# Fitting a helical minibinder to a sigma-70 region 4 protein

A surface covered in charges is awkward to bind. Charged side chains are already well served by water, so a binder must replace the water it displaces with suitable partners. Our target, an RNA polymerase sigma-70 region 4 domain-containing protein from Brochothrix, poses this problem at a largely helical site that mixes acidic, basic and nonpolar residues.

Target sequence: MVTLKRWLKLYNNLLDDIDILIVEIECKTNEFERWLDGGDLARSQTYLTSLERQAELKGAINDMTEELEKMQAQRDKVVSLINNFKGLDNRILEMRYIQELSLSEIAVATGYSYQHIKNRHSELMRRIEYKYNV

The starting binder, 72 residues with two helices: SEEREEIANRIKRRIKFAGEALAEELENLEKLKKKSSGDDEGKEKIKEEQEEIDALQERLKRLFKLLIIVQQ

Predicted complex (target, then binder):
């Protein structure tokens, strides 16, 4: 039986990987700028070396950007699935997975007890588990 | 940057969430050990719960490393 905990782990890994990749792209972009005209690495190396590094970094940035778009598309599928829910269920899923609030923060925001939100969230996750995907 | 600050805030929220989940799973593990009959079913439930705890601990390690990088 697929547990609620396994489903949350898969989704949370996707969110973490997206943020990791965003940071990696930023780092490579900053390095690419150091090889452009006027950059400190461009001034320290031959012109040909600078062009070779620019080409390598541009390729890596493009590859990582394509991967990021794929991951964001997967996240967008989860968001679209949230639209199939109504009322409190939709509010819980949006606050939890889009706004990334804890169940405690959701309870405060909705005015329900923590235990009520926790129980409702657990029920929602069991309904979603029948698909094995979000 | 503003983007870096947004990422850092998301990571901090995930750390709080994972920490609360870890505390809950540690309580669940203690309950399983107290109720365990020692048969194969009981040992398998304890193993599965330990795997969840290990996964949460690994996620926390990754999140703290990412937070350090983002805040540089």
């Amino acid at each position: 039986m697929v547990t609620l905990k396994r489903w949350l782990k898969l989704y949370n890994n996707l969110l973490d990987d997206i943020d990791i990749l965003i940071v990696e792209i930023e780092c490579k972009t900053n390095e690419f700028e150091r090889w452009l005209d006027g950059g400190d690495l461009a001034r320290s190396q031959t012109y040909l070396t600078s062009l070779e590094r620019q080409a390598e970094l541009k390729g890596a940035i493009n590859d990582m950007t394509e991967e990021l778009e794929k991951m964001q598309a997967q996240r967008d599928k989860v968001v679209s699935l949230i639209n199939n829910f109504k009322g409190l269920d939709n509010r819980i899923l949006e606050m939890r997975y889009i706004q990334e609030l804890s169940l405690s923060e959701i309870a405060v925001a909705t005015g329900y007890s923590y235990q009520h939100i926790k129980n409702r969230h657990s029920e929602l996750m069991r309904r979603i588990e029948y698909k094995y995907n979000v | 940057s503003e983007e870096r600050e947004e990422i850092a805030n998301r990571i901090k929220r995930r750390i709080k969430f994972a920490g609360e989940a870890l505390a809950e799973e540690l309580e669940n593990l203690e309950k399983l050990k107290k109720k365990s009959s020692g048969d194969d079913e009981g040992k398998e439930k304890i193993k599965e719960e330990q795997e969840e705890i290990d996964a949460l601990q690994e996620r926390l390690k990754r999140l703290f490393k990412l937070l350090i990088i983002v805040q540089q």

All structures and outcomes here are computed predictions, and none comes from an experiment. Each design adds script-chosen mutations to the baseline, the best design so far. Residues belong to the binder unless marked as the target's.

## 1. R14G+F17M+N28K

On helix 1, R14 rests against target L15 and forms salt bridges (close pairings of opposite charges) with target D16, D19 and E100. F17 lies against target R96, while N28 has no steady partner.

The variant is predicted to be a far worse binder than the baseline. It has no reliable pose to inspect, but glycine's inability to pair with acids and its tendency to loosen helices are plausible causes.

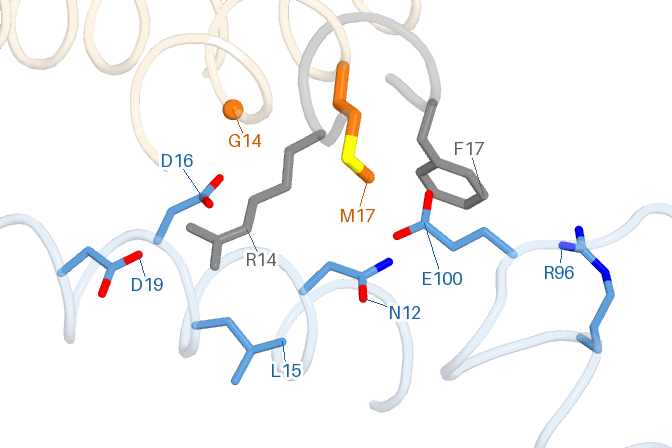
R14G+F17M near target D16, D19, R96 and E100, with old side chains gray, new ones orange and target residues blue. Dashes in these pictures mark polar contacts in a single prediction; only those that persist from model to model count as bonds in the text.

## 2. R59G+L66Y

On helix 2, R59 leans on target N12 and pairs with target D16, and L66 touches target D19 and I20.

The predicted call is sharply reduced binding. The binder cannot be placed with confidence, which could reflect the missing salt bridge, the bulkier tyrosine or both.

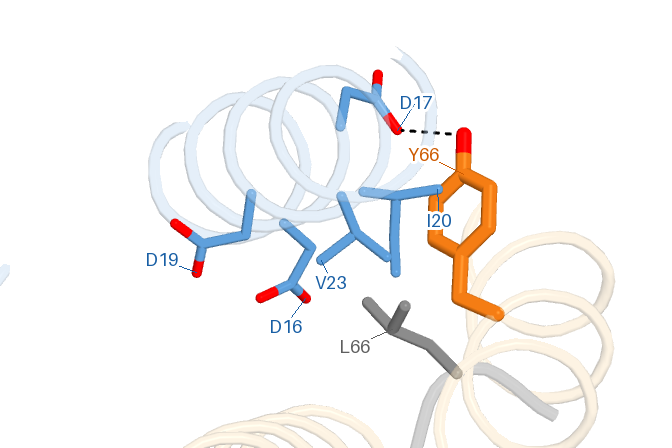
L66Y beside target D19, I20 and V23.

## 3. R4E+R10L+R13Q

R4 pairs with target E26 and R10 with target D19, while R13 grazes the target's Q99 to L101 stretch.

All told, the variant is expected to bind far more weakly. No convincing pose emerges. Removing three positive charges and adding a negative one probably suits this acidic surface poorly.

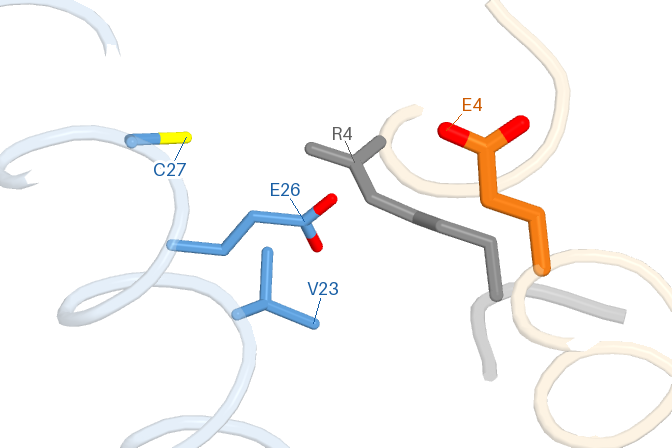
R4E, laid onto the baseline pose, near target V23, E26 and C27.

## 4. E24N+R59I

E24 forms a salt bridge with target K118, as R59 does with target D16.

With these mutations, predicted affinity falls steeply. The pose is uncertain, but neither neutral replacement can make a salt bridge, and either loss might contribute.

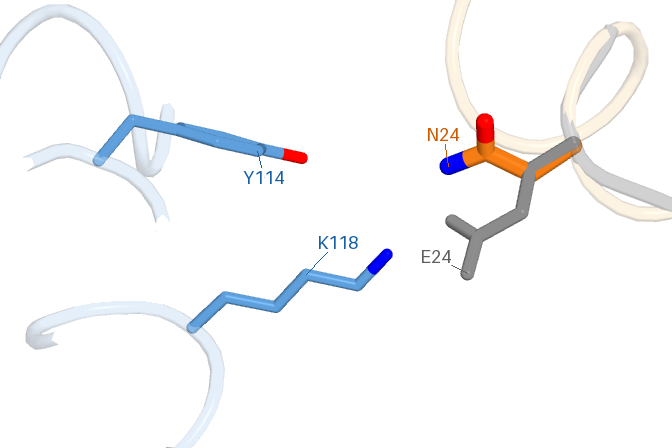
E24N, laid onto the baseline pose, near target Y114 and K118.

## 5. E24K+A55R

Both mutations put positive charge near lysines: E24 pairs with target K118, and A55 brushes target K9.

This variant is modelled as a much poorer binder than the baseline. K24 finds no lasting partner, and R55 only skims target K9, L10 and N13. Elsewhere, E25 loses its bridge to target K5. Repulsion between like charges is a reasonable explanation.

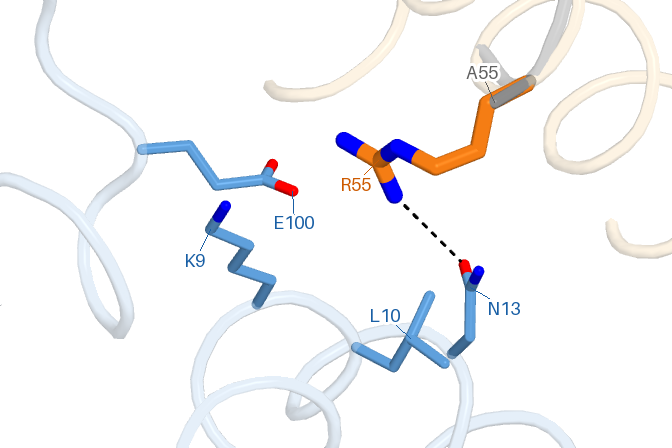
A55R near target K9, L10 and N13, with the old binder laid onto the new pose.

## 6. F17L+A21D+A55D

F17 rests on target R96, A21 makes no steady contact, and A55 just reaches target K9.

The prediction here is enhanced binding, and this design becomes the baseline. L17 settles against target E100 and S102, D21 pairs with target R96, and D55 with target K9. Giving two basic residues acidic partners probably helps, although the leucine may share the credit.

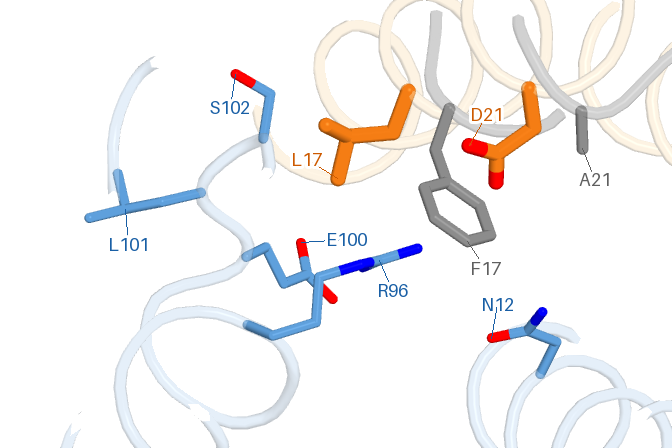
F17L+A21D beside target R96, E100 and S102.

## 7. E24L+K47A

E24 still pairs with target K118, while K47, on helix 2, has no regular target contact.

Overall, the variant is predicted to bind more strongly, and both mutations carry forward. L24 lies against target K118, E27 takes over the salt bridge, and R14 gains a hydrogen bond to the backbone of target L15. Lysine has a nonpolar stem and a charged tip, so it may profit from a partner for each. An indirect effect of K47A remains possible.

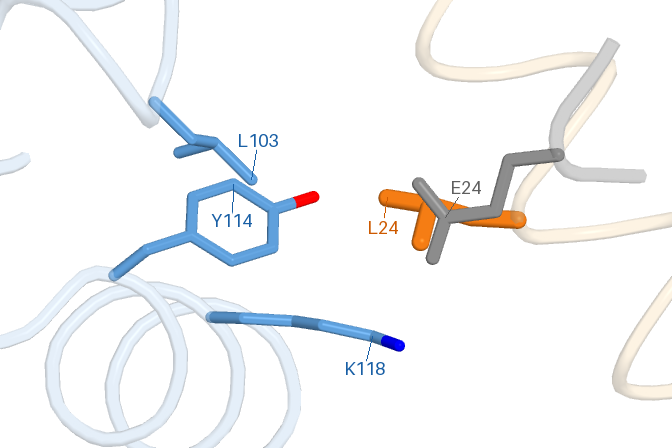
E24L among target L103, Y114 and K118.

## 8. R13K+R59Q

In this baseline, R13 hydrogen-bonds to the backbone of target E100 and pairs with target E105. R59 contacts target N12 and D16.

With both replaced, computed affinity drops sharply, and no dependable pose remains. Glutamine lacks arginine's charge, while lysine lacks its broad hydrogen-bonding guanidinium group. Either difference could matter.

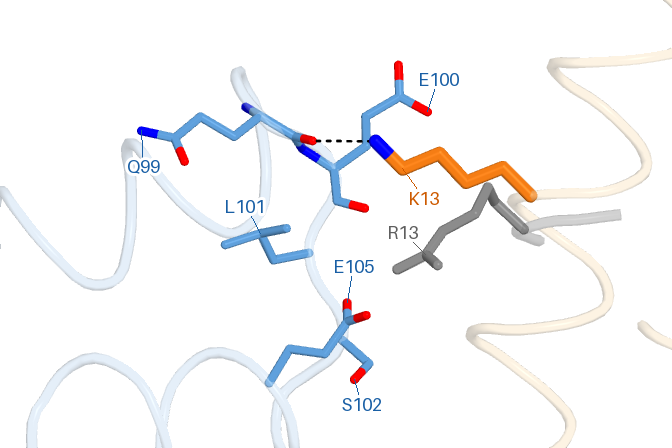
R13K near target E100 and E105.

## 9. I7M+E20F+D21E

I7 nestles among target D19, I22 and V23. E20 grazes target S102 and L103, and D21 pairs with target R96.

The variant is a worse predicted binder than the baseline. M7 keeps the same neighbours and F20 finds no steady contact. E21 loses the salt bridge and merely brushes target L8, suggesting that length matters here as well as charge, though its effect is not isolated.

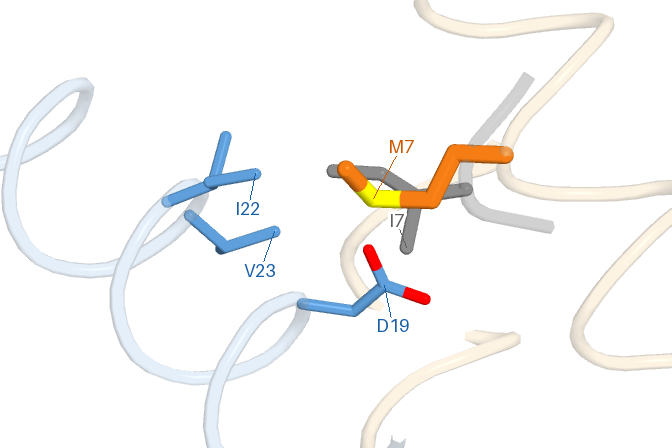
I7M against target D19, I22 and V23.

## 10. L24D+R59F

L24 lies along target K118, and R59 meets target N12 and D16.

The computed verdict is greatly reduced binding, with no trustworthy pose. Phenylalanine cannot supply arginine's salt bridge. Every design that has replaced R59 so far fares badly, which casts suspicion on that change.

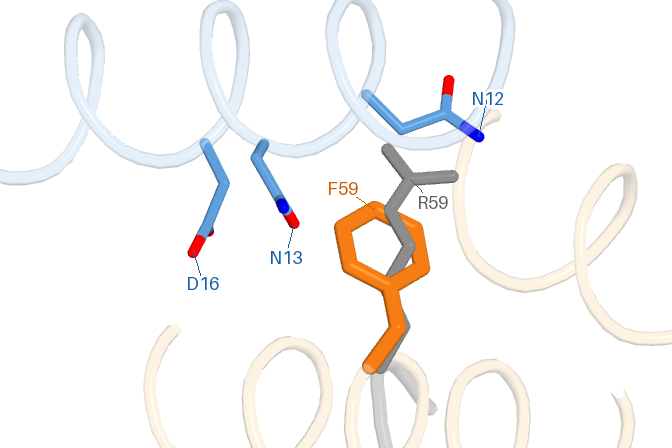
R59F near target N12, N13 and D16.

## 11. D21I+R59K+L63V

D21 pairs with target R96, and R59 with target D16, which L63 lightly touches.

Taken together, the mutations are predicted to weaken binding greatly. The binder's placement is unresolved. Lysine may be an inadequate substitute for arginine, but losing the acid at 21 could also explain the result.

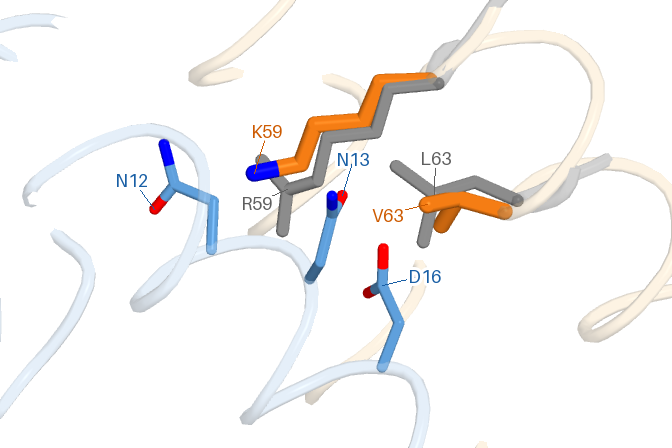
R59K+L63V near target N12, N13 and D16.

## 12. E3S+L17Q+L66F

E3 sits near the like-charged target E26. L17 contacts target R96, E100 and S102, with a backbone hydrogen bond to the first, and L66 touches target I20.

With these changes, modelled affinity falls. S3 has no steady partner, and F66 spreads over target D19, I20 and V23. Q17 leaves target R96 and hydrogen-bonds to target E105 and the backbone of target E100, while I7 loses target D19 and I22. The lost packing may outweigh the new bonds.

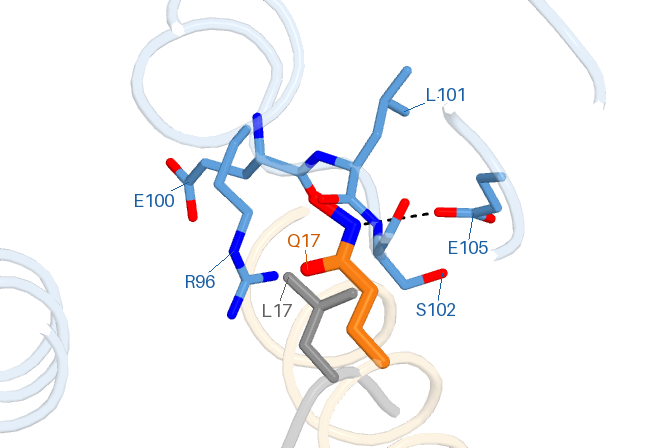
L17Q among target R96, E100, S102 and E105.

## 13. L24D+F64Y

L24 rests against target K118, while F64, on helix 2, has no stable target contact.

This variant is predicted to be about as good a binder as the baseline, which stays in place. D24 hardly reaches target K118, E27 loses its bridge there, and Y64 remains unengaged. These contacts therefore look dispensable, and R59F becomes the likelier culprit in design 10.

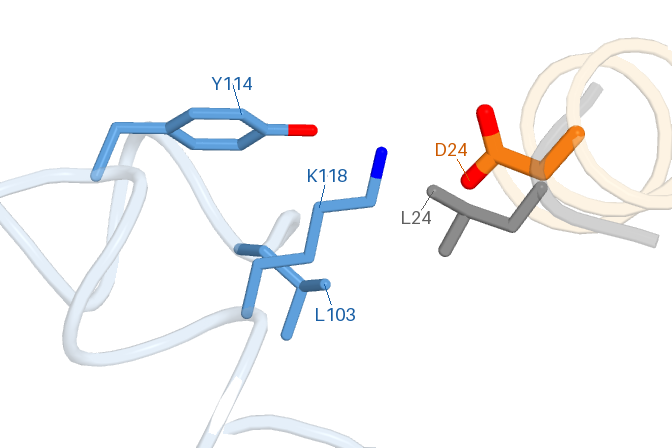
L24D near target L103, Y114 and K118.

## 14. D21Y+R62L

D21 pairs with target R96. On helix 2, R62 hydrogen-bonds to target N13 and bridges to target D16.

The predicted call is much weaker binding. Y21 offers target R96 an uncharged hydrogen bond, L62 only skims target D16 and I20, and L24 and E27 lose hold of target K118. Giving up a charge pair on each helix probably contributes.

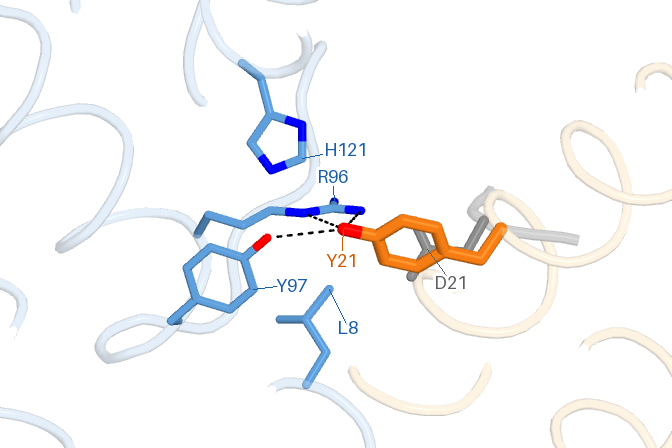
D21Y near target L8, R96 and Y97.

## 15. R4A+R10K+L17H

R4 and R10 pair with target E26 and D19 respectively, and L17 sits against target R96, E100 and S102.

All told, the variant is computed to bind far more weakly. The pose shifts: K10 keeps its salt bridge, A4 scarcely reaches the target, and H17 hydrogen-bonds to target E105, which loses its bridge with R13. The missing R4 pairing and the rearrangement around H17 are both plausible causes.

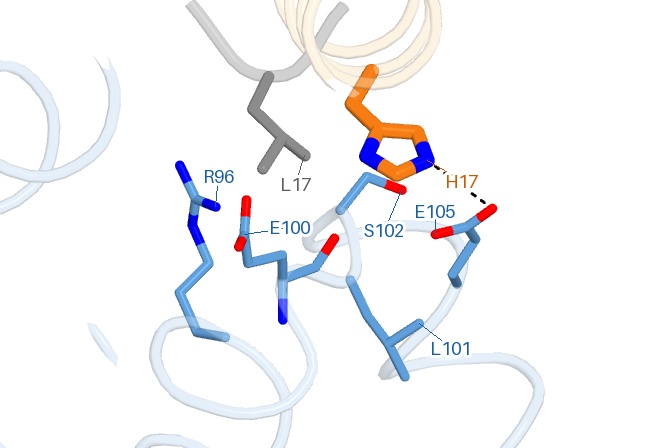
L17H among target R96, E100, L101, S102 and E105.

## 16. I7F+E25Q

I7 fits against target D19, I22 and V23, and E25 pairs with target K5.

With these mutations introduced, expected affinity plunges. F7 no longer touches target I22, Q25 only grazes target K5, and R4 stops packing against target E26. A poorly fitting ring, the lost charge or both may be responsible.

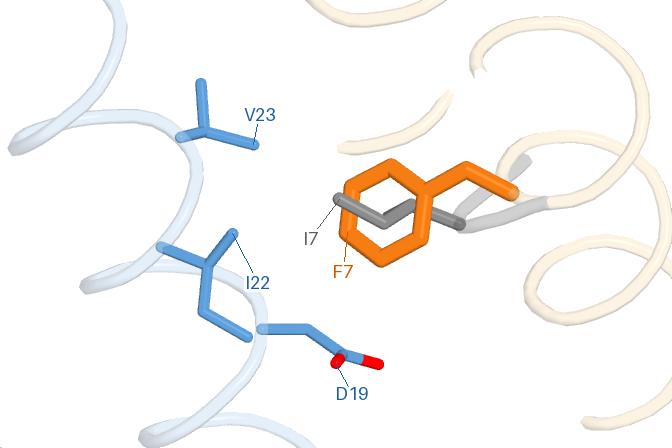
I7F beside target D19, I22 and V23.

## 17. E52D+L66F

On helix 2, E52 pairs with target K9 and L66 touches target I20.

The variant is a better predicted binder and becomes the baseline. D52 bridges to both K5 and K9 of the target, F66 covers target D19, I20 and V23, and E20 gains a bridge to target R96. Extra charge pairing and wider packing may both help. Design 12 shows that F66 does not guarantee a gain.

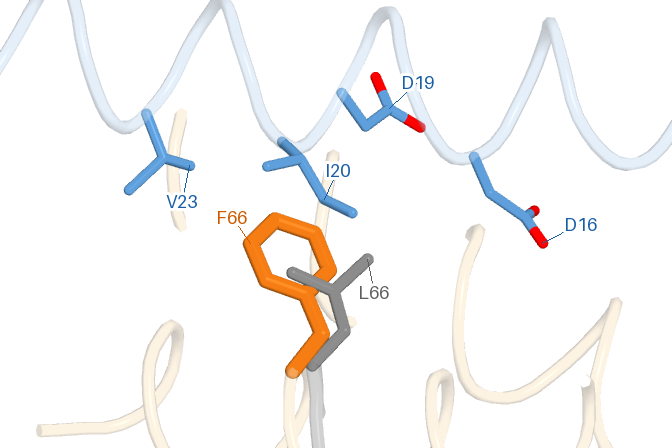
L66F against target D19, I20 and V23.

## 18. E25D+Q50R

E25 pairs with target K5, while Q50, on helix 2, has no consistent partner.

With both mutated, predicted affinity holds roughly steady, and the baseline is kept. D25 preserves the salt bridge and R50 stays unengaged, which probably explains the small effect. Elsewhere, E20 gains contact with target L103 as I7 loses target I22.

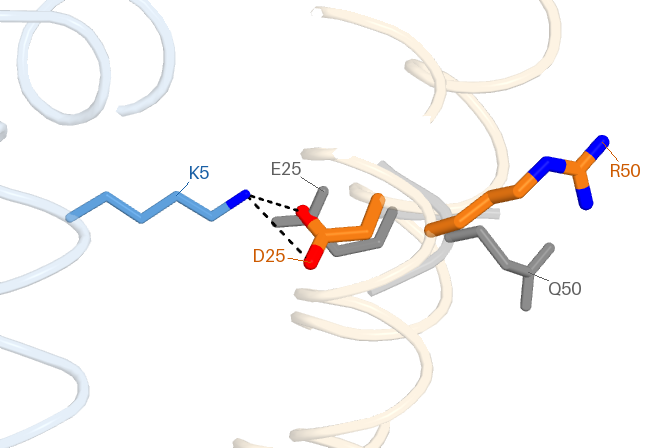
E25D+Q50R, shown with target K5.

## The resulting binder

Design 17 is the best overall and is predicted to bind far better than the start, with a confidently modelled interface. It carries F17L+A21D+E24L+K47A+E52D+A55D+L66F.

Final sequence: SEEREEIANRIKRRIKLAGEDLALELENLEKLKKKSSGDDEGKEKIAEEQEDIDDLQERLKRLFKFLIIVQQ

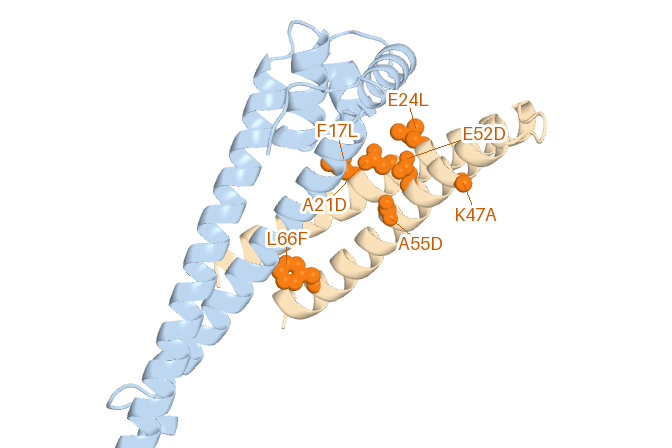
The whole final complex, with the target pale blue, the binder pale orange and side chains that differ from the start as orange spheres.

## What this target wants from a binder

The predictions favor matching charge patch by patch. Arginines face the acids: R4 meets target E26, R10 target D19, R13 target E105, R14 target D16, D19 and E100, and R59 target D16. R62 adds a hydrogen bond to target N13. The case for R59 is the most repeated, although it is never mutated alone.

The target's basic residues call for acids. The favored arrangement sets aspartate at 21 against target R96, aspartates at 52 and 55 by the target's K5 and K9 pair, and either acid at 25.

Nonpolar side chains complete the fit: isoleucine at 7 and phenylalanine at 66 around target V23, and leucine at 17 against the target's E100 to S102 loop. Leucine suits position 24, though aspartate appears tolerated.

The predictions argue against removing the interface arginines, placing positive charges opposite target lysines, or neutralizing the acids at 21 and 25. Bulkier or longer residues at 7 and polar ones at 17 also appear only in poorer designs. Because the mutations come in groups, each of these preferences is an inference about a single position within a larger change.